The flagellar protein FliJ presents a binder with a long, helical surface of mixed chemistry. Leucines and valines, which favor being covered, lie among arginines and glutamates, which need water or a polar partner. A binder has to accommodate both along the same stretch of protein.

The target sequence is: MKRDRFDLLHGLRKSRLDACRLQLASVDHCADVLETQARELVHAVDSALAQHRQAVSAGGVDVGSVVECRRRRHELQGGLGMLSRRRTLVNEVAGLARANLREALRQVEVLEKLVEKASG

The starting design is a 72-residue minibinder with two helices joined by a loop: MKEEELKQARKSLAKIQKDYARWKKILKKAEKTKTGDDEDLEEFIKKIKEYLKLLKKAIKAEEKLIEEVEKE

Predicted starting complex, target first:
């Protein structure tokens, strides 16, 4: 392999490796943020259930309050569904990003070994 | 040595092309799940687009490598 060709290809594969590292870090951060948001939303659902239970148990039940609690709970559960779909997507991408990183490392190693073999 | 170089270059090209197609599908999926105010998802989509640009450059480089080695 000519030196100029090796330098160009090696630089490109190193650049891809760096991009894969940054991509994985970004995806892992996004997954952490979504996990935190999911925990916060679960807490909001639990709070809404407690408020509904209290509104029904208190003497002098307010029908408007009960209806509003049901509506809020429905909205929160819809949000959990959307968040779950986003988390599934991000986790799938994290797996692919890890596979990309392993492949980028392998491609650099193969190229460096090929040159070592030719050089003796 | 030329034969091994071509084998590795063709193998690499095929993997990069497969990776490009896979990430293009992921981009479409991410854009469909995006709402207008999800900053983290928008940044994620931007990073995918940048990676696709890099893969296009990598594909062209591998094609050029194969072409030049075959001429030798």
């Amino acid at each position: 392999m000519k030196r100029d060709r090796f330098d160009l290809l090696h630089g490109l594969r190193k650049s891809r490796l760096d991009a894969c590292r940054l991509q994985l870090a970004s995806v892992d951060h996004c997954a952490d943020v979504l996990e935190t948001q999911a925990r916060e939303l679960v807490h909001a659902v639990d709070s809404a259930l407690a408020q509904h239970r209290q509104a029904v148990s208190a003497g002098g039940v307010d029908v408007g309050s009960v209806v509003e609690c049901r509506r809020r709970r429905h909205e929160l559960q819809g949000g959990l569904g959307m968040l779950s779909r986003r988390r599934t997507l991000v986790n799938e991408v994290a797996g692919l990003a890890r596979a990309n990183l392993r492949e980028a490392l392998r491609q650099v190693e193969v190229l460096e070994k090929l040159v070592e073999k030719a050089s003796g | 040595m030329k034969e091994e170089e071509l084998k590795q270059a063709r193998k690499s090209l095929a993997k990069i092309q497969k990776d490009y197609a896979r990430w293009k599908k992921i981009l479409k999926k991410a854009e469909k799940t995006k709402t207008g105010d999800d900053e983290d998802l928008e940044e994620f989509i931007k990073k995918i687009k940048e990676y696709l640009k890099l893969l296009k450059k990598a594909i062209k480089a591998e094609e050029k490598l194969i072409e030049e080695v075959e001429k030798e």

All structures and outcomes here are computed predictions that have not been tested in the lab. Each mutant is made from the best design so far and ranked against it, and substitutions always refer to the binder.

E72W replaces the binder's terminal glutamate, which forms a salt bridge with target R5. The mutant is predicted to bind worse. It cannot be placed on the target with confidence, so its contacts are uncertain, but losing the charge pair is a plausible cause.

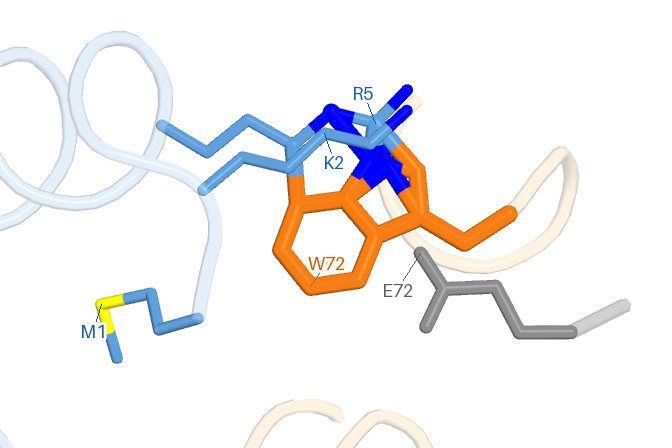
E72W beside target M1, K2 and R5, with the old side chain in gray, the new one in orange and target residues in blue. Here and below, any dashes link polar atoms that lie close in one sampled model; some don't hold up in repeat predictions, and the text doesn't count them.

E72Y trades the same partner of target R5 for tyrosine. This is expected to hurt, and again no reliable binding arrangement emerges. A hydroxyl can form hydrogen bonds, but it probably cannot stand in for a negative charge.

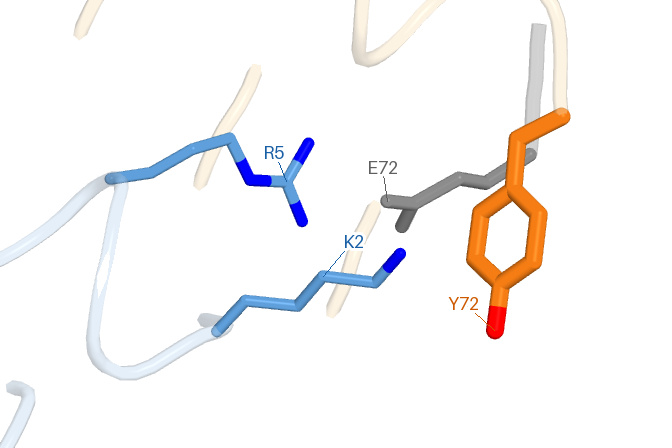
E72Y with target K2 and R5.

K29E reverses a charge on helix 1, where the lysine rests against target L89 and pairs with target E92. Predicted binding is about the same, so the lysine stays. The glutamate only grazes target L89, while distant contacts are both gained and lost. The original salt bridge appears dispensable.

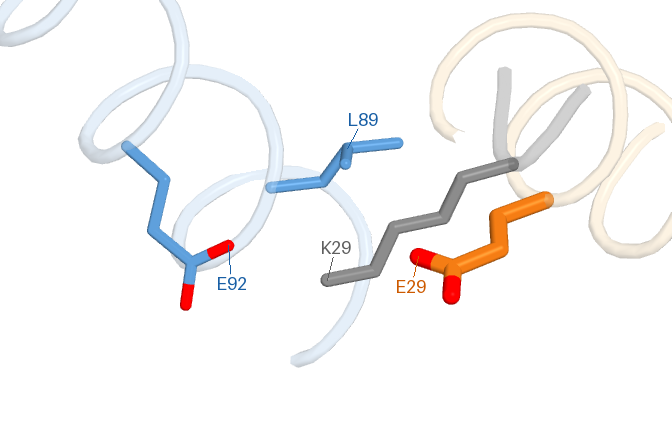
K29E with target L89 and E92.

In the connecting loop, T35K replaces a threonine that hydrogen bonds to target R86. The substitution is expected to make little difference and is not kept. Lysine hardly reaches that arginine, and new salt bridges near the binder's ends may offset the lost contacts.

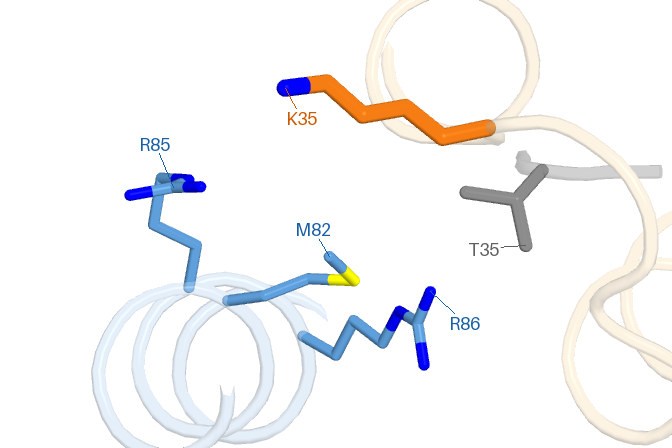
T35K with target M82, R85 and R86.

E72V puts a small, branched side chain in place of the glutamate paired with target R5. Predicted binding is worse, with no dependable placement on the target. Since valine fares like the aromatics, the missing charge is a likelier explanation than size.

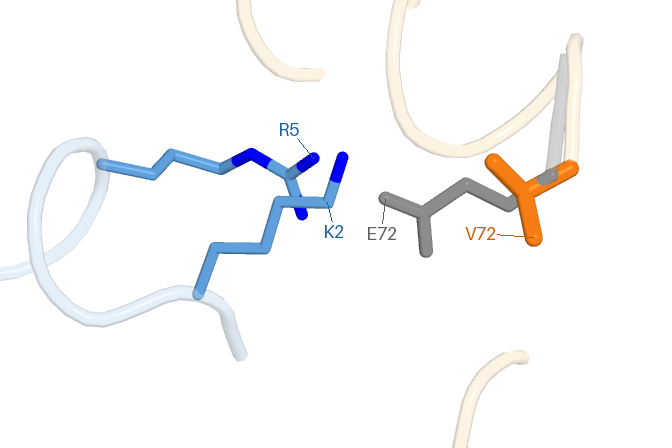
E72V, overlaid on the earlier design's pose, with target K2 and R5.

L54M changes a helix 2 leucine that lies against target R16. This mutant is predicted to bind better and becomes the best design so far. Methionine keeps that contact and also reaches target A19, probably because its longer, flexible chain follows the surface more easily. Elsewhere, binder T33 gains a backbone hydrogen bond with target R86, and binder E5 pairs with target R5.

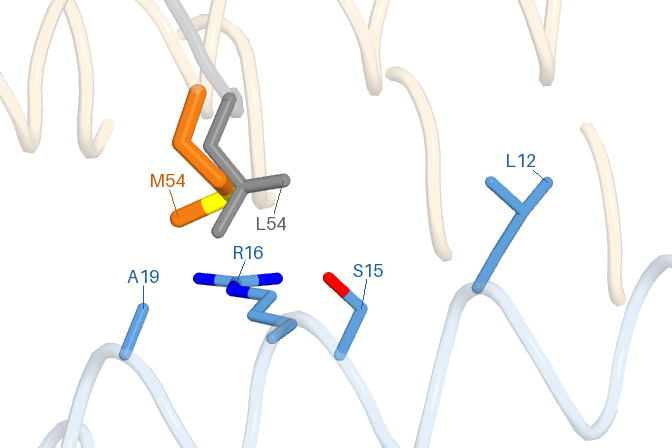
L54M with target L12, S15, R16 and A19.

E62S and L65E come together on helix 2, where E62 forms a salt bridge with target R13 and L65 covers target R5 and L9. The pair is expected to hurt, and the complex can no longer be modelled with confidence. Removing a charge pair or putting a charge against nonpolar atoms could each be responsible.

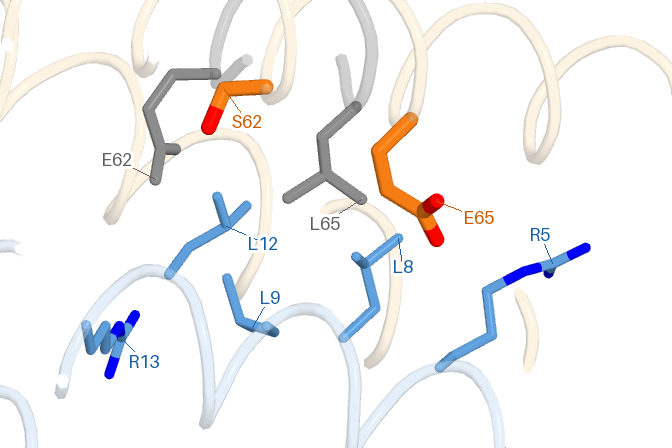
E62S and L65E with target R5, L8, L9, L12 and R13.

K29L swaps the lysine that touches target L89 and E92 for a hydrophobic residue. The prediction is for worse binding. Leucine still meets target L89, but the salt bridge goes, as does the bond between binder T33 and target R86. Because K29E gives up the same salt bridge without penalty, a disturbance near the loop may be the better explanation.

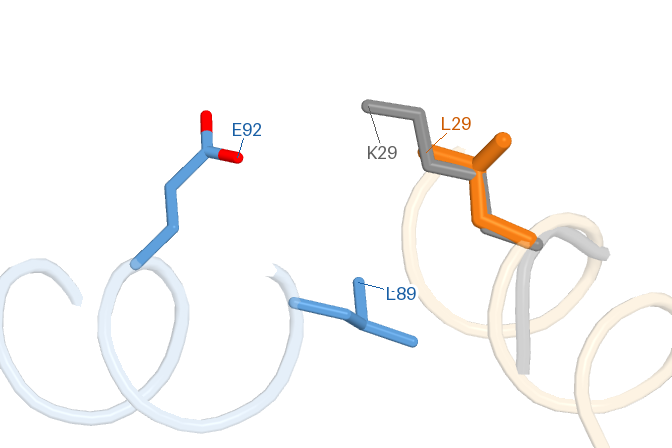
K29L with target L89 and E92.

Early in helix 1, E5F replaces a glutamate that touches target M1 and pairs with target R5. The mutant is predicted to bind far better, and E5F joins L54M in the best design so far. The ring nestles among target M1, R5, F6 and L9, and burying this largely nonpolar patch is probably worth more than an exposed salt bridge. The surroundings adjust too: binder M1 meets target F6, binder E4 meets target L114 and binder Q8 bonds to target R13, although binder M54 loses touch with target R16.

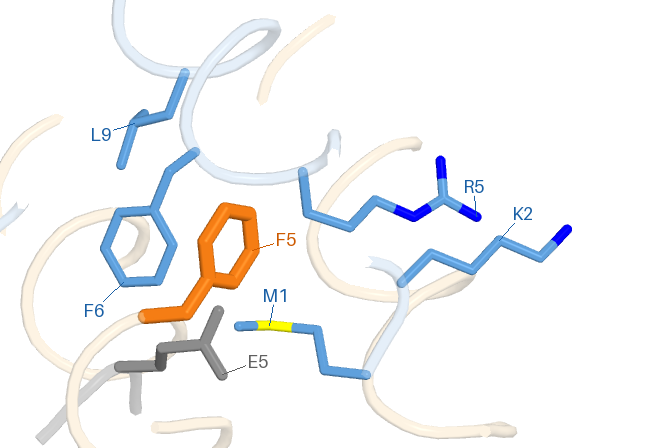
E5F with target M1, K2, R5, F6 and L9.

F44Y adds a hydroxyl to a helix 2 ring that sits among target V27, C30, V90 and V93. This is expected to hurt a great deal. Tyrosine keeps target V27 and V93 and picks up S26, but loses C30 and V90. The hydroxyl likely fits poorly in this greasy groove, where it would shed water without gaining a good partner.

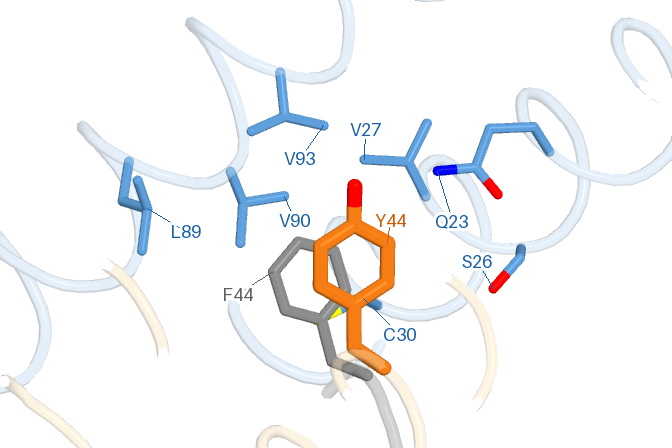
F44Y with target S26, V27, C30, V90 and V93 among its neighbors.

A61V enlarges a helix 2 alanine in contact with target L12. Binding is predicted to get worse. Valine touches the same leucine and nothing new, while contacts elsewhere disappear, including binder I16 against target R16. The extra bulk may push the helices apart, and valine also suits a helix less well than alanine.

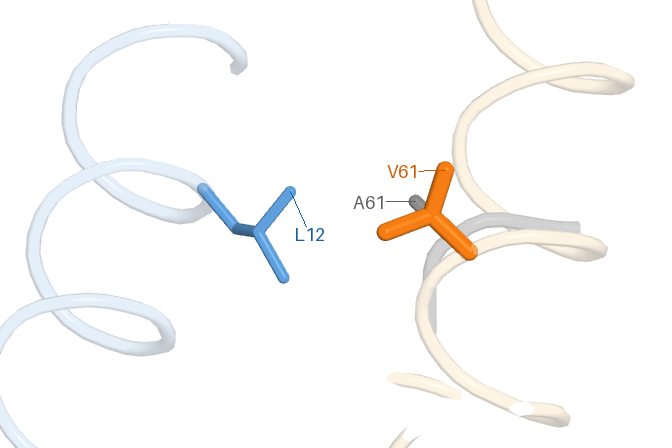
A61V with target L12.

L41W and A58L enlarge two helix 2 residues: L41 only brushes target R86, and A58 has no lasting contact with the target. Together they are expected to help, and both are carried forward. The tryptophan lies against target C30, R86, L89 and V90, and the leucine against target S15 and R16. Both seem to fill unused space, though their contributions cannot be separated.

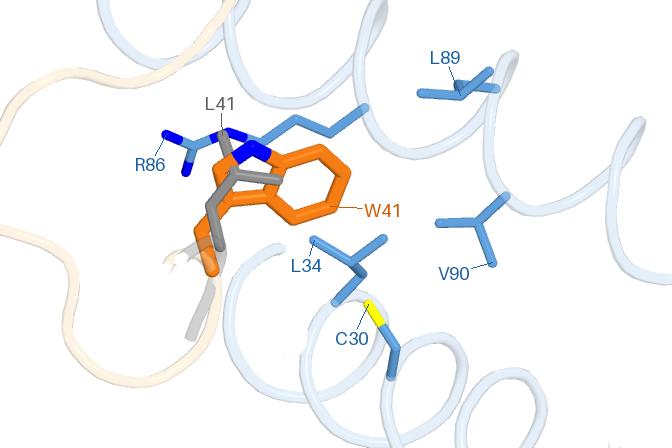
L41W with target C30, L34, R86, L89 and V90.

I48L shifts the branch point of a helix 2 side chain that scarcely reaches target Q23. Predicted binding is essentially unchanged, and isoleucine stays. Leucine makes equally faint contact, which suggests that neither shape contributes much to the interface here.

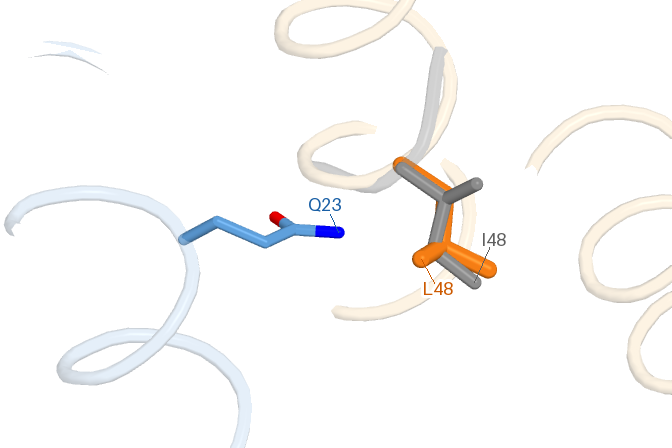
I48L with target Q23.

M1Y and F44V alter the binder's first residue, which touches target F6, and the ring now resting on target V27, C30 and V90. This mutant is predicted to bind worse. The tyrosine contacts target K2 instead, and the valine retains only target C30. An underfilled groove is a reasonable explanation, but the change at the terminus may share the blame.

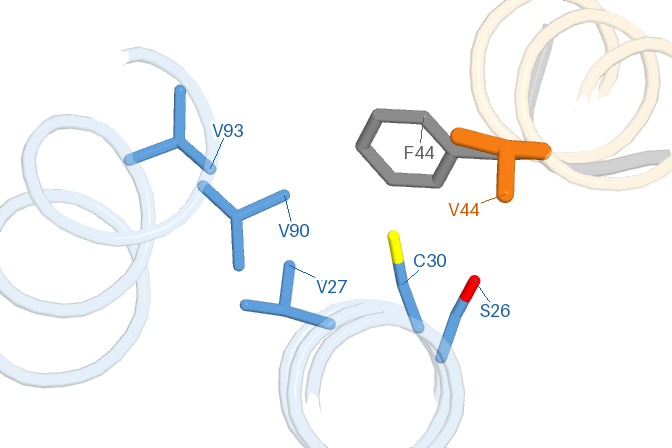
F44V with target S26, V27, C30, V90 and V93.

T35E places an acid in the loop, where the threonine now only skims target M82 and R86. No real change in binding is expected, and the substitution is left behind. Although target R85 and R86 are close, the glutamate forms no salt bridge, perhaps because it stays mobile and surrounded by water.

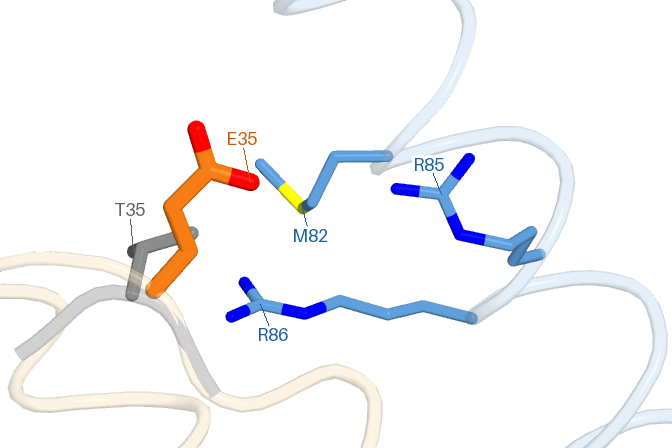
T35E with target M82, R85 and R86.

F5Y adds a hydroxyl to the ring that covers target R5, F6 and L9. The mutant is predicted to bind about as well, so phenylalanine remains. Tyrosine preserves those contacts, touches target M1 and hydrogen bonds to the backbone of target R5. Here the hydroxyl finds a partner, which may explain why it is tolerated better than at binder position 44.

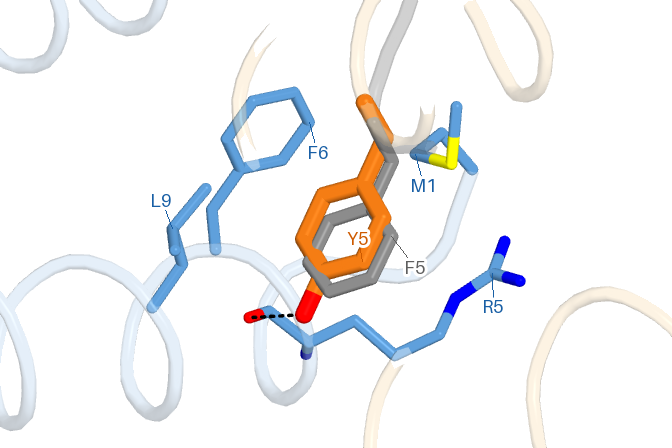
F5Y with target M1, R5, F6 and L9.

Next door on helix 1, E4F replaces a glutamate lying against target L114. The expected effect is neutral, and the glutamate is retained. The ring meets the same leucine, while binder Q8 and A9 lose their contacts with target L114 and L9, respectively. Any gain in burial may simply be cancelled out.

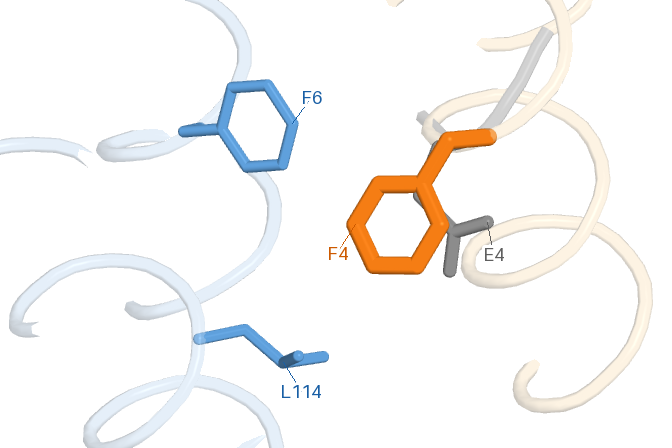
E4F with target F6 and L114.

F44L puts leucine in place of the ring that contacts target V27, C30 and V90. Predicted binding holds steady, and phenylalanine stays. Leucine keeps target V27 and C30, and binder W23 gains a contact with target A97. A fairly large nonpolar side chain appears sufficient here, at least with binder W41 alongside.

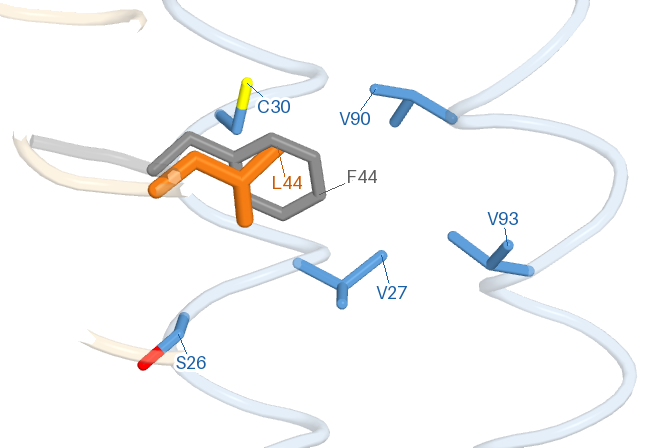
F44L with target S26, V27, C30, V90 and V93.

S12D introduces a charge on helix 1, where the serine hydrogen bonds to target R13. It is expected neither to help nor to hurt, and is not adopted. Aspartate pairs with target R106 and touches target Q107, but it also sits near the negative target E103, and binder Q8 loses its bonds to target R13. These gains and losses probably balance.

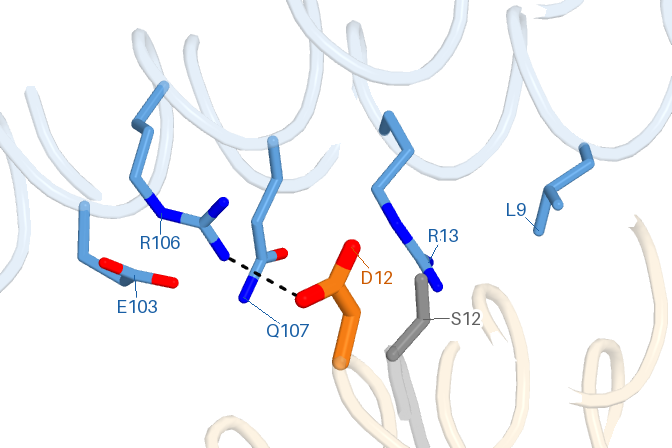
S12D with target L9, R13, E103, R106 and Q107.

The best design overall carries E5F, L41W, L54M and A58L. It is predicted to bind far better than the start, and its interface is modelled with confidence.

Its sequence is: MKEEFLKQARKSLAKIQKDYARWKKILKKAEKTKTGDDEDWEEFIKKIKEYLKMLKKLIKAEEKLIEEVEKE

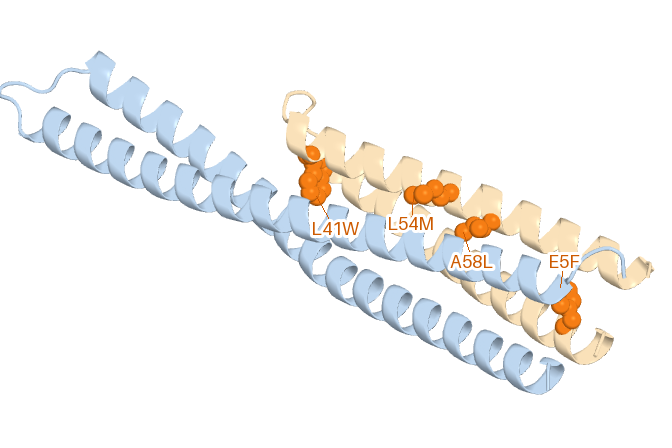
The whole final complex, with the target in pale blue, the binder in pale orange and the side chains that differ from the start as orange spheres.

Against this target, the predictions favor hydrophobic coverage at both ends of the site. At one end, binder position 5 does well with an aromatic ring, phenylalanine or tyrosine, over target R5, F6 and L9. At the other, binder position 44 suits phenylalanine or leucine against target V27 and C30. Tryptophan at 41 and leucine at 58 are favored as a pair, and methionine is preferred to leucine at 54, beside target A19.

The predictions also favor keeping alanine at binder position 61, close against target L12, and glutamate at 72, opposite target R5. Binder positions 4, 12, 35 and 48 tolerate the substitutions tried without an expected gain. The clearest thing to avoid is tyrosine at 44. Valine at 61, leucine at 29, an aromatic or valine at 72, and the pairs E62S with L65E and M1Y with F44V are all expected to weaken binding as well.